Client: The target is a MarR family transcriptional regulator from Aliiroseovarius.

Target sequence: MTGANWPGRTQKESLGFLSQVLARRVDEAMKKQLAGLDLDFRFFMTLMQLLAQDGQSQRELGSKLNLPEYQVSRNLDAMANGGLIERRTNPSSRRTTQVFLTIKGRTLAEKLPPLITDLNDRFLSVLTRDERVMLIKMLQRILSLTD

Starting binder: SKTFLERLAALFVSGDSQRGLFQFFLFYLALTGSSKPSKKEKVAAFQEATEIFSKVARERERERERE

The two are predicted to dock like this:
């Protein structure tokens, strides 16, 4: 019995498949972490922005998070109802309404950077520095060819 | 370079905007950060990733409007 030539082009070997699997696994890990904090993912991104720069305007948040104004307003309403943020409205313009973390909101936001570390360790710690450099180089070549 | 990071971000723009941004941020941090980034470094990386991602997302929206 001779050794068979195995097909070398299974779905598991495609970049498209591997990228989708990686994205799904990151998403699943993130959902699990946030469930442990009883935190909606949509509030996570706003909390990170305010942790970086408290007092941002509603317009700034929408621009940075690439969200339409109505969705920013809806998210902020929900966060305010949950006691995570407060607004200080400029009477002359709603777009200059500033958003601040409450004590409860800041306490929750401070738990988020360690989650990011845990996610990175789970998915990338298996790679050496040299392997990460090589991965970057390979992605650069692939992405340049698609442009 | 910034062009490479913009091309990487483009891979994540087609889906849910917030999930795509977060996924790009994790790749950005892993590819550009130290092996044990501080809280301050993680927060700064998040700000840079949001700027890159939102620029690419706006450019993609303009391209779709022309089609």

Consultant: All structures and binding outcomes here are computed by a model, not measured.

Client: Do F4V, R19S and A57K make the binder stick better?

Consultant: No, predicted binding stays roughly where it was. Neither the start nor this mutant is placed reliably on the target, so there are no contacts to compare. The start remains the incumbent.

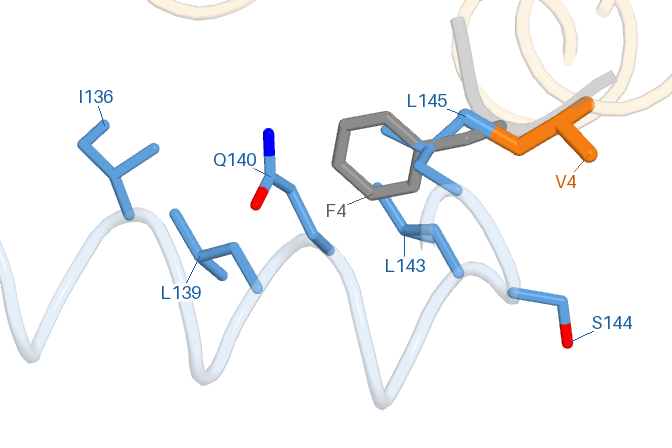
F4V near target L139, Q140 and L143, with the old side chain gray, the new one orange and target residues blue. Throughout, dashed lines are the polar contacts of just the one model drawn; only those that persist from model to model count as bonds in the text.

Client: Where does the mutant with L8V, S17A and F22S stand against the incumbent?

Consultant: Behind it, by prediction. All three mutations shrink helical side chains, but with no trustworthy pose, contacts cannot explain the drop.

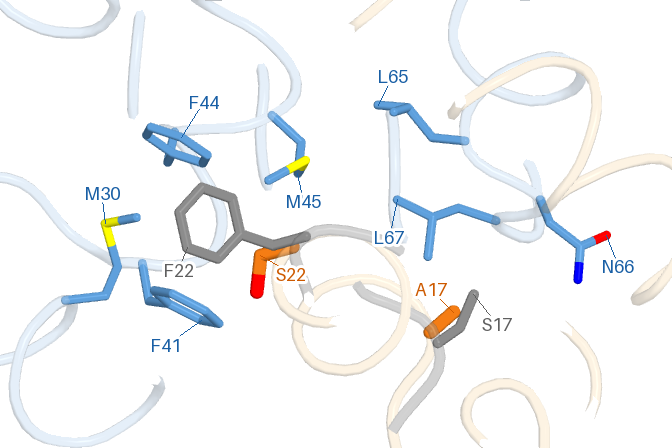
F22S and S17A near target M30, F41, F44 and N66.

Client: Do R19A, L21M and L26F weaken binding?

Consultant: No, they are predicted to strengthen it greatly, and this becomes the incumbent. A definite pose emerges. In the binder's second helix, M21 lies against target M45 and L65, F26 nestles among target V26, L119, N120, F123 and L124, and A19 only grazes target D27 and F41. Flexible methionine and a broad aromatic ring plausibly suit these largely greasy surfaces, though the three mutations share the credit.

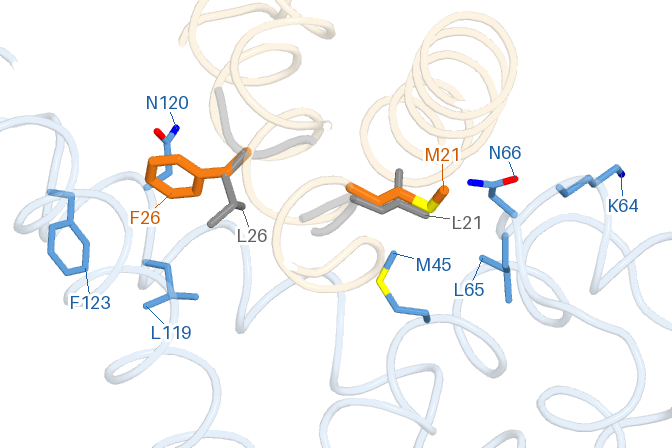
L26F and L21M near target M45, L65, L119, N120 and F123.

Client: How do F22Y, Q23Y and S54H alter recognition of the target?

Consultant: Predicted recognition worsens sharply, and the pose becomes uncertain. In the incumbent, F22 sits against target M30, F41 and F44, Q23 hydrogen-bonds to target D27, and S54, in the third helix, bonds to the backbone of target K64. A hydroxyl may be unwelcome in F22's oily pocket, or the new rings may crowd out the polar contacts.

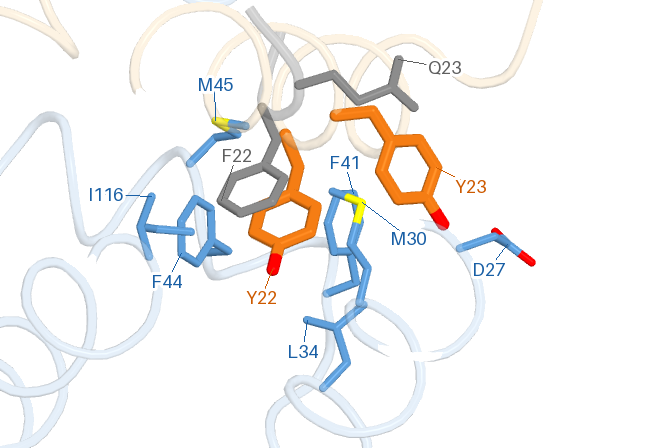
F22Y and Q23Y near target D27, M30, F41 and F44.

Client: True or false: the K39Y mutant binds less tightly than the incumbent.

Consultant: False; predicted binding is roughly equal, so the incumbent stays. K39, in the third helix, forms a salt bridge with target E110 and touches target P113. Tyrosine rests against both without the charge pairing, which suggests that the bridge is replaceable.

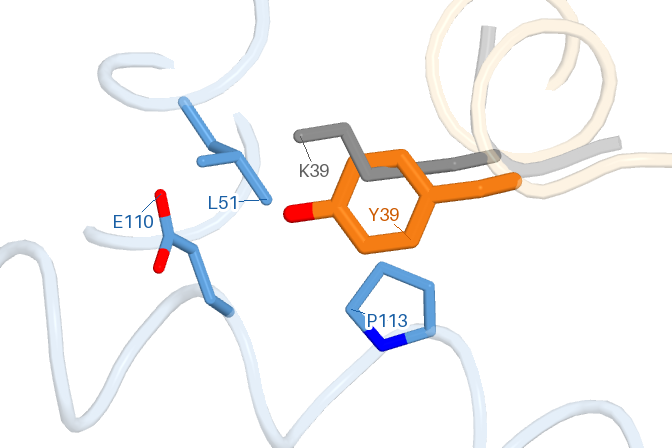
K39Y near target E110 and P113.

Client: Is the mutant with S17N, L31R and K39L an improvement?

Consultant: No, it is a large predicted step backward. Binder position 17 still only brushes target N66. L39 keeps target P113 but loses the E110 bridge, a loss tyrosine tolerated. R31 puts a charge against target I136, where leucine offered a nonpolar match, making it a plausible culprit. Despite some new contacts elsewhere, binder Q18 and K42 also lose hydrogen bonds to the target backbone.

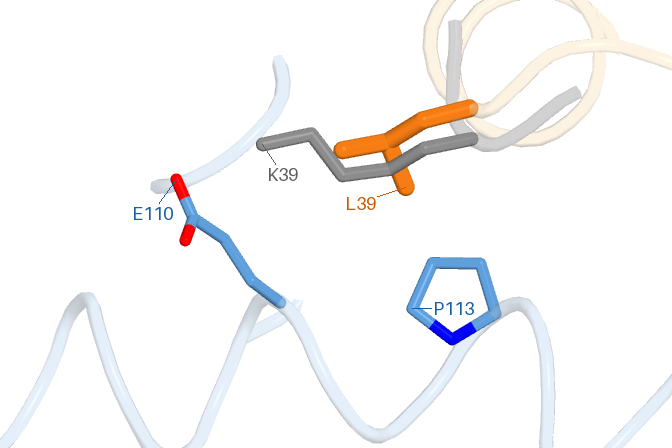
K39L near target E110 and P113.

Client: Do Q18I, A19K and F26Y make the binder stick better?

Consultant: No, they make predicted binding worse. In the second helix, I18 gives up glutamine's hydrogen bond to the backbone of target L65, keeps target L67, and adds F41 and M45. K19 remains marginal, as alanine was. Y26 loses touch with target F123 and L124, perhaps because its hydroxyl fits poorly at that hydrophobic end of the pocket.

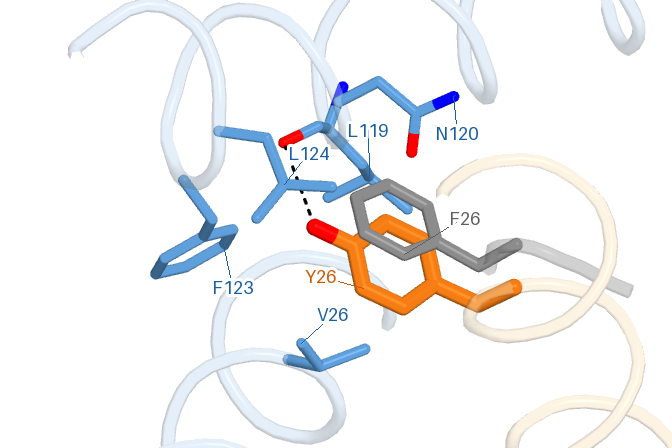
F26Y near target V26, L119, N120, F123 and L124.

Client: Where does the mutant with F4Y, F27K and F46Y stand?

Consultant: Far behind the incumbent in the predictions, with no dependable pose. Beforehand, F4 in the first helix leans on target Q140, F27 skims target L22, and F46 in the third helix lies across target M45, M48 and Q49. Each mutation adds polarity to a nonpolar side chain, and any could be responsible.

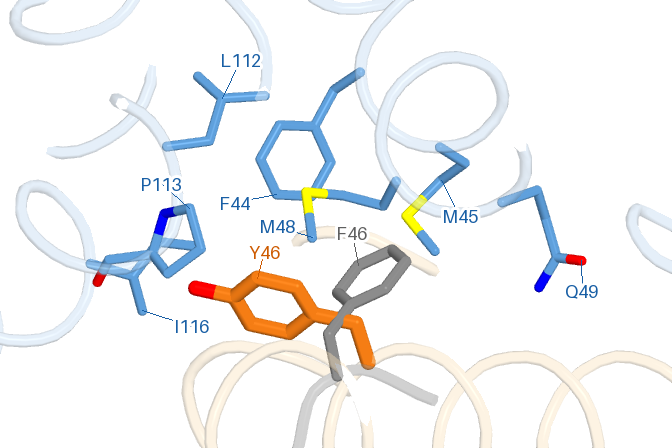
F46Y near target M45, M48 and Q49.

Client: Do S17N, Q18N and F46Y weaken binding?

Consultant: Yes, severely, according to the model, which again cannot settle on a pose. The shorter N18 may not reach the backbone of target L65. Both S17N and F46Y now appear in two large drops, though never alone. The methionines around binder position 46 may prefer a ring without a hydroxyl.

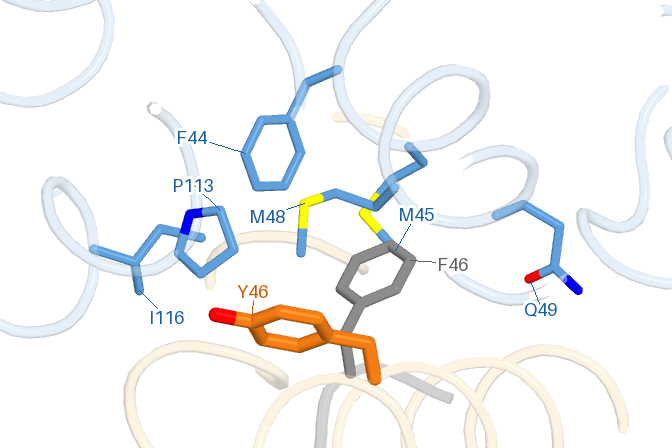
F46Y near target F44, M45, M48 and Q49.

Client: How do Q18R, F26Y and G33D alter recognition?

Consultant: Predicted recognition deteriorates greatly, leaving no reliable placement. R18 brings a charge to where glutamine met target L65 and L67. Binder G33 has no stable target contact, but aspartate could restrict its loop. F26Y kept a pose in its earlier combination, so its companions probably contribute here.

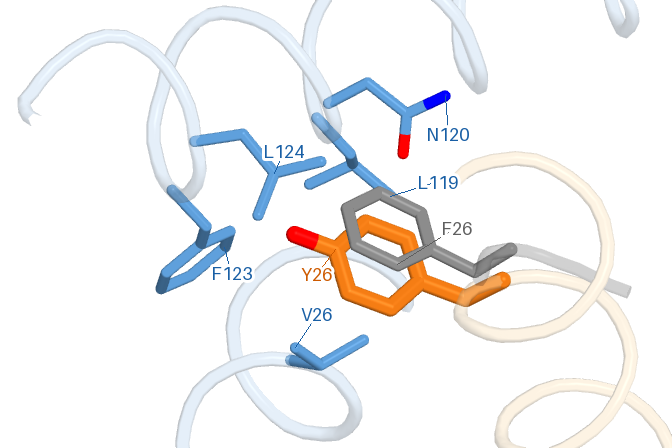
F26Y near target V26, L119, N120 and F123.

Client: True or false: the K42V mutant binds less tightly than the incumbent.

Consultant: False; it is predicted to bind more tightly and becomes the incumbent. K42, in the third helix, hydrogen-bonds to target T117 and the backbone of P113. Valine surrenders those bonds, keeps its contact with P113 and adds target I116, while the backbone of binder P37 picks up a bond to T117. This lone mutation suggests that a compact nonpolar group suits the spot better than a long charged one.

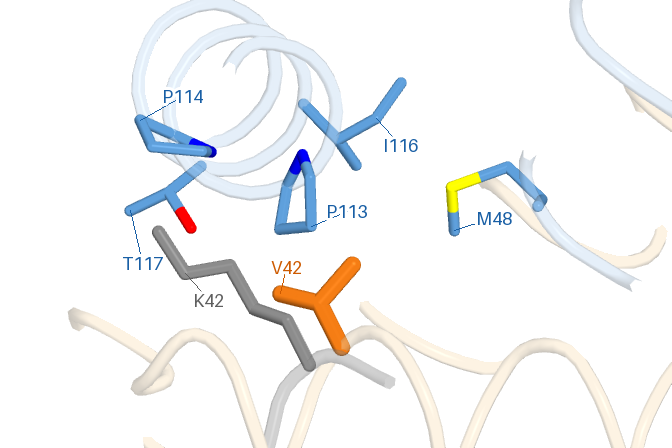
K42V near target P113, I116 and T117.

Client: Is the mutant with F25Y, K36M and V42L an improvement?

Consultant: No, the prediction is a step backward. Y25 touches target I116 as phenylalanine did, and M36, in the loop, loses lysine's faint contact with target T117. L42 keeps target P113 but loses I116. The bond from binder P37 to T117 also goes, as does the salt bridge from binder R7 to target D147. Leucine may be the wrong shape here, though it is not tested alone.

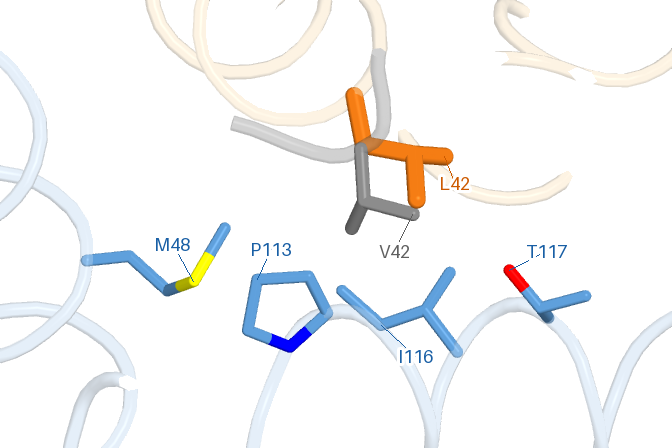
V42L near target P113, I116 and T117.

Client: Do M21L, F26Q and T50S make the binder stick better?

Consultant: No, modelled binding gets worse. L21 retains target M45 and L65, and S50 retains the hydrogen bond to target Q49. Q26 hydrogen-bonds to target N120 but abandons the ring's contacts with target V26, L119 and F123, and binder F4, Q23 and P37 lose contacts too. The likeliest reading is that polar bonds do not repay the lost hydrophobic burial.

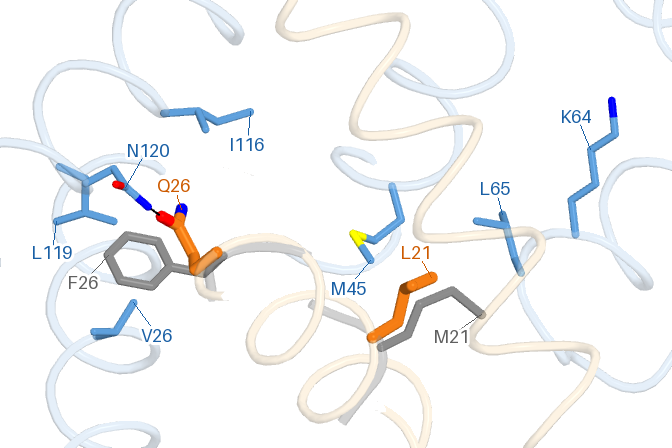
F26Q and M21L near target V26, M45, L65, L119 and N120.

Client: Where does the mutant with Q18L, V43I and S54A stand?

Consultant: Ahead in the predictions, making it the incumbent. L18 trades the bond to target L65's backbone for packing against target R42, M45, L65 and L67. I43 keeps target L51 and A52 and also reaches P113. A54 drops its bond to target K64 and barely meets that region. Broader nonpolar contact probably outweighs the lost bonds, but no single mutation is isolated. Isoleucine at 18 also added packing, yet that mutant, which carried F26Y and A19K, fell behind.

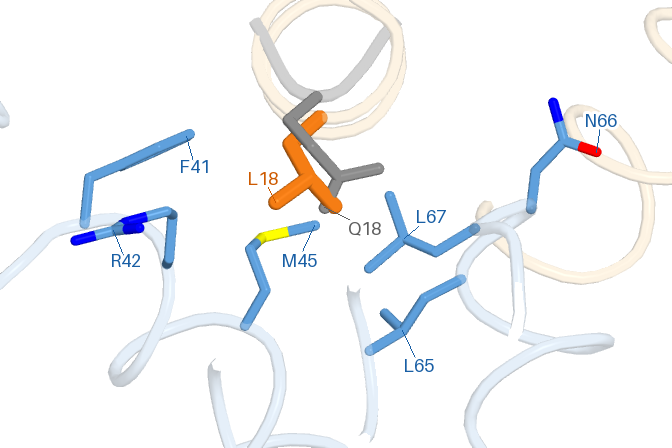
Q18L near target R42, M45, L65 and L67.

Client: Do Q23A, F25Y and F46R weaken binding?

Consultant: Yes, the computed loss is large and the pose is no longer credible. Alanine cannot make Q23's hydrogen bond to target D27, Y25 adds a hydroxyl near target I116, and R46 replaces the ring on target M45 and M48 with a charge. That last change seems especially costly, consistent with the F46Y mutants.

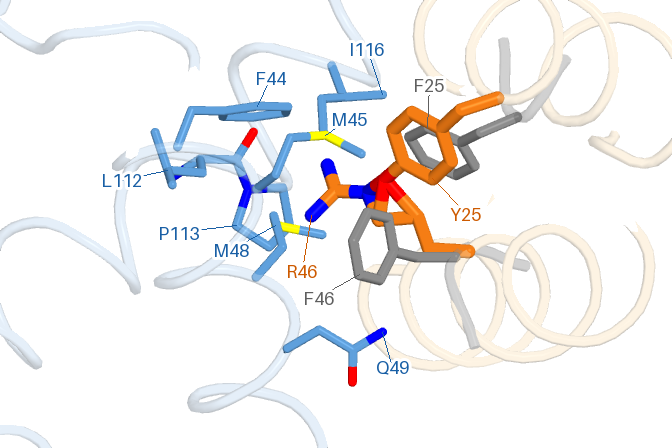
F46R and F25Y, laid onto the earlier design's pose, near target M45, M48, Q49 and I116.

Client: How do L8R, L29D and L31V alter recognition?

Consultant: Predicted recognition worsens greatly, and the binder shifts. R8, in the first helix, scarcely reaches target L143, which leucine rested on. D29 hydrogen-bonds to target N120, which leucine only grazed, and V31 moves from target I136 to L139. Binder F4, R7 and Q23 lose contacts with target Q140, D147 and D27, respectively. Two new charges beside greasy surfaces may be what displaces the binder.

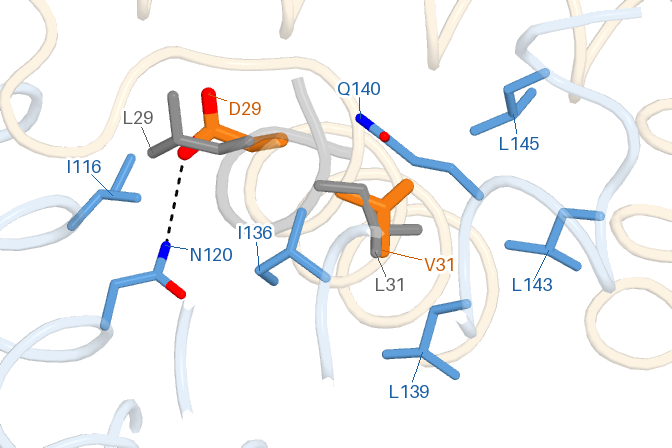
L31V and L29D near target I116, N120, I136 and L139.

Client: True or false: the Q47Y mutant binds less tightly than the incumbent.

Consultant: False; predicted binding is about equal, and the incumbent stays. In the third helix, Y47 keeps glutamine's contact with target A52 and adds hydrogen bonds to target Q53 and K64, while binder E51 forms a salt bridge with K64. The contacts do not explain why this brings no gain.

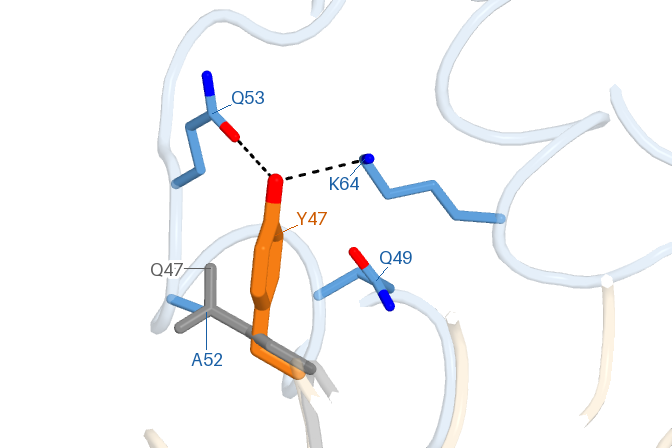
Q47Y near target A52, Q53 and K64.

Client: Which design is best overall, and what does this target want?

Consultant: The best carries Q18L, R19A, L21M, L26F, K42V, V43I and S54A. It has a confident modelled interface and is predicted to bind far better than the start.

Final binder: SKTFLERLAALFVSGDSLAGMFQFFFFYLALTGSSKPSKKEVIAAFQEATEIFAKVARERERERERE

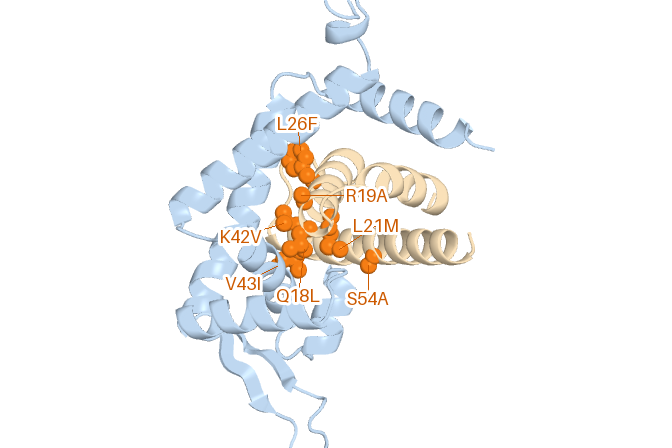
The final complex, with the target pale blue, the binder pale orange and side chains that differ from the start as orange spheres.

Consultant: The predictions favor a largely hydrophobic face built from the binder's second and third helices. They favor phenylalanine at 22 against target M30, F41 and F44, at 26 against target V26, L119 and F123, and at 46 against target M45 and M48. Around these rings, L18 and M21 cover target M45 and L65, V42 fits target P113 and I116, and I43 meets target L51 and A52. Binder F4, L8 and L31 extend the nonpolar contact to target L143 and I136.

Polar links from binder Q23 to target D27, R7 to target D147, and P37's backbone to target T117 accompany this core, while positions 39 and 47 tolerate tyrosine. The predictions argue against hydroxyls on the three central rings, charges at 8, 31 or 46, and trading hydrophobic packing for hydrogen bonds. Those warnings rest on combined mutations, and only valine at 42 shows a predicted gain on its own.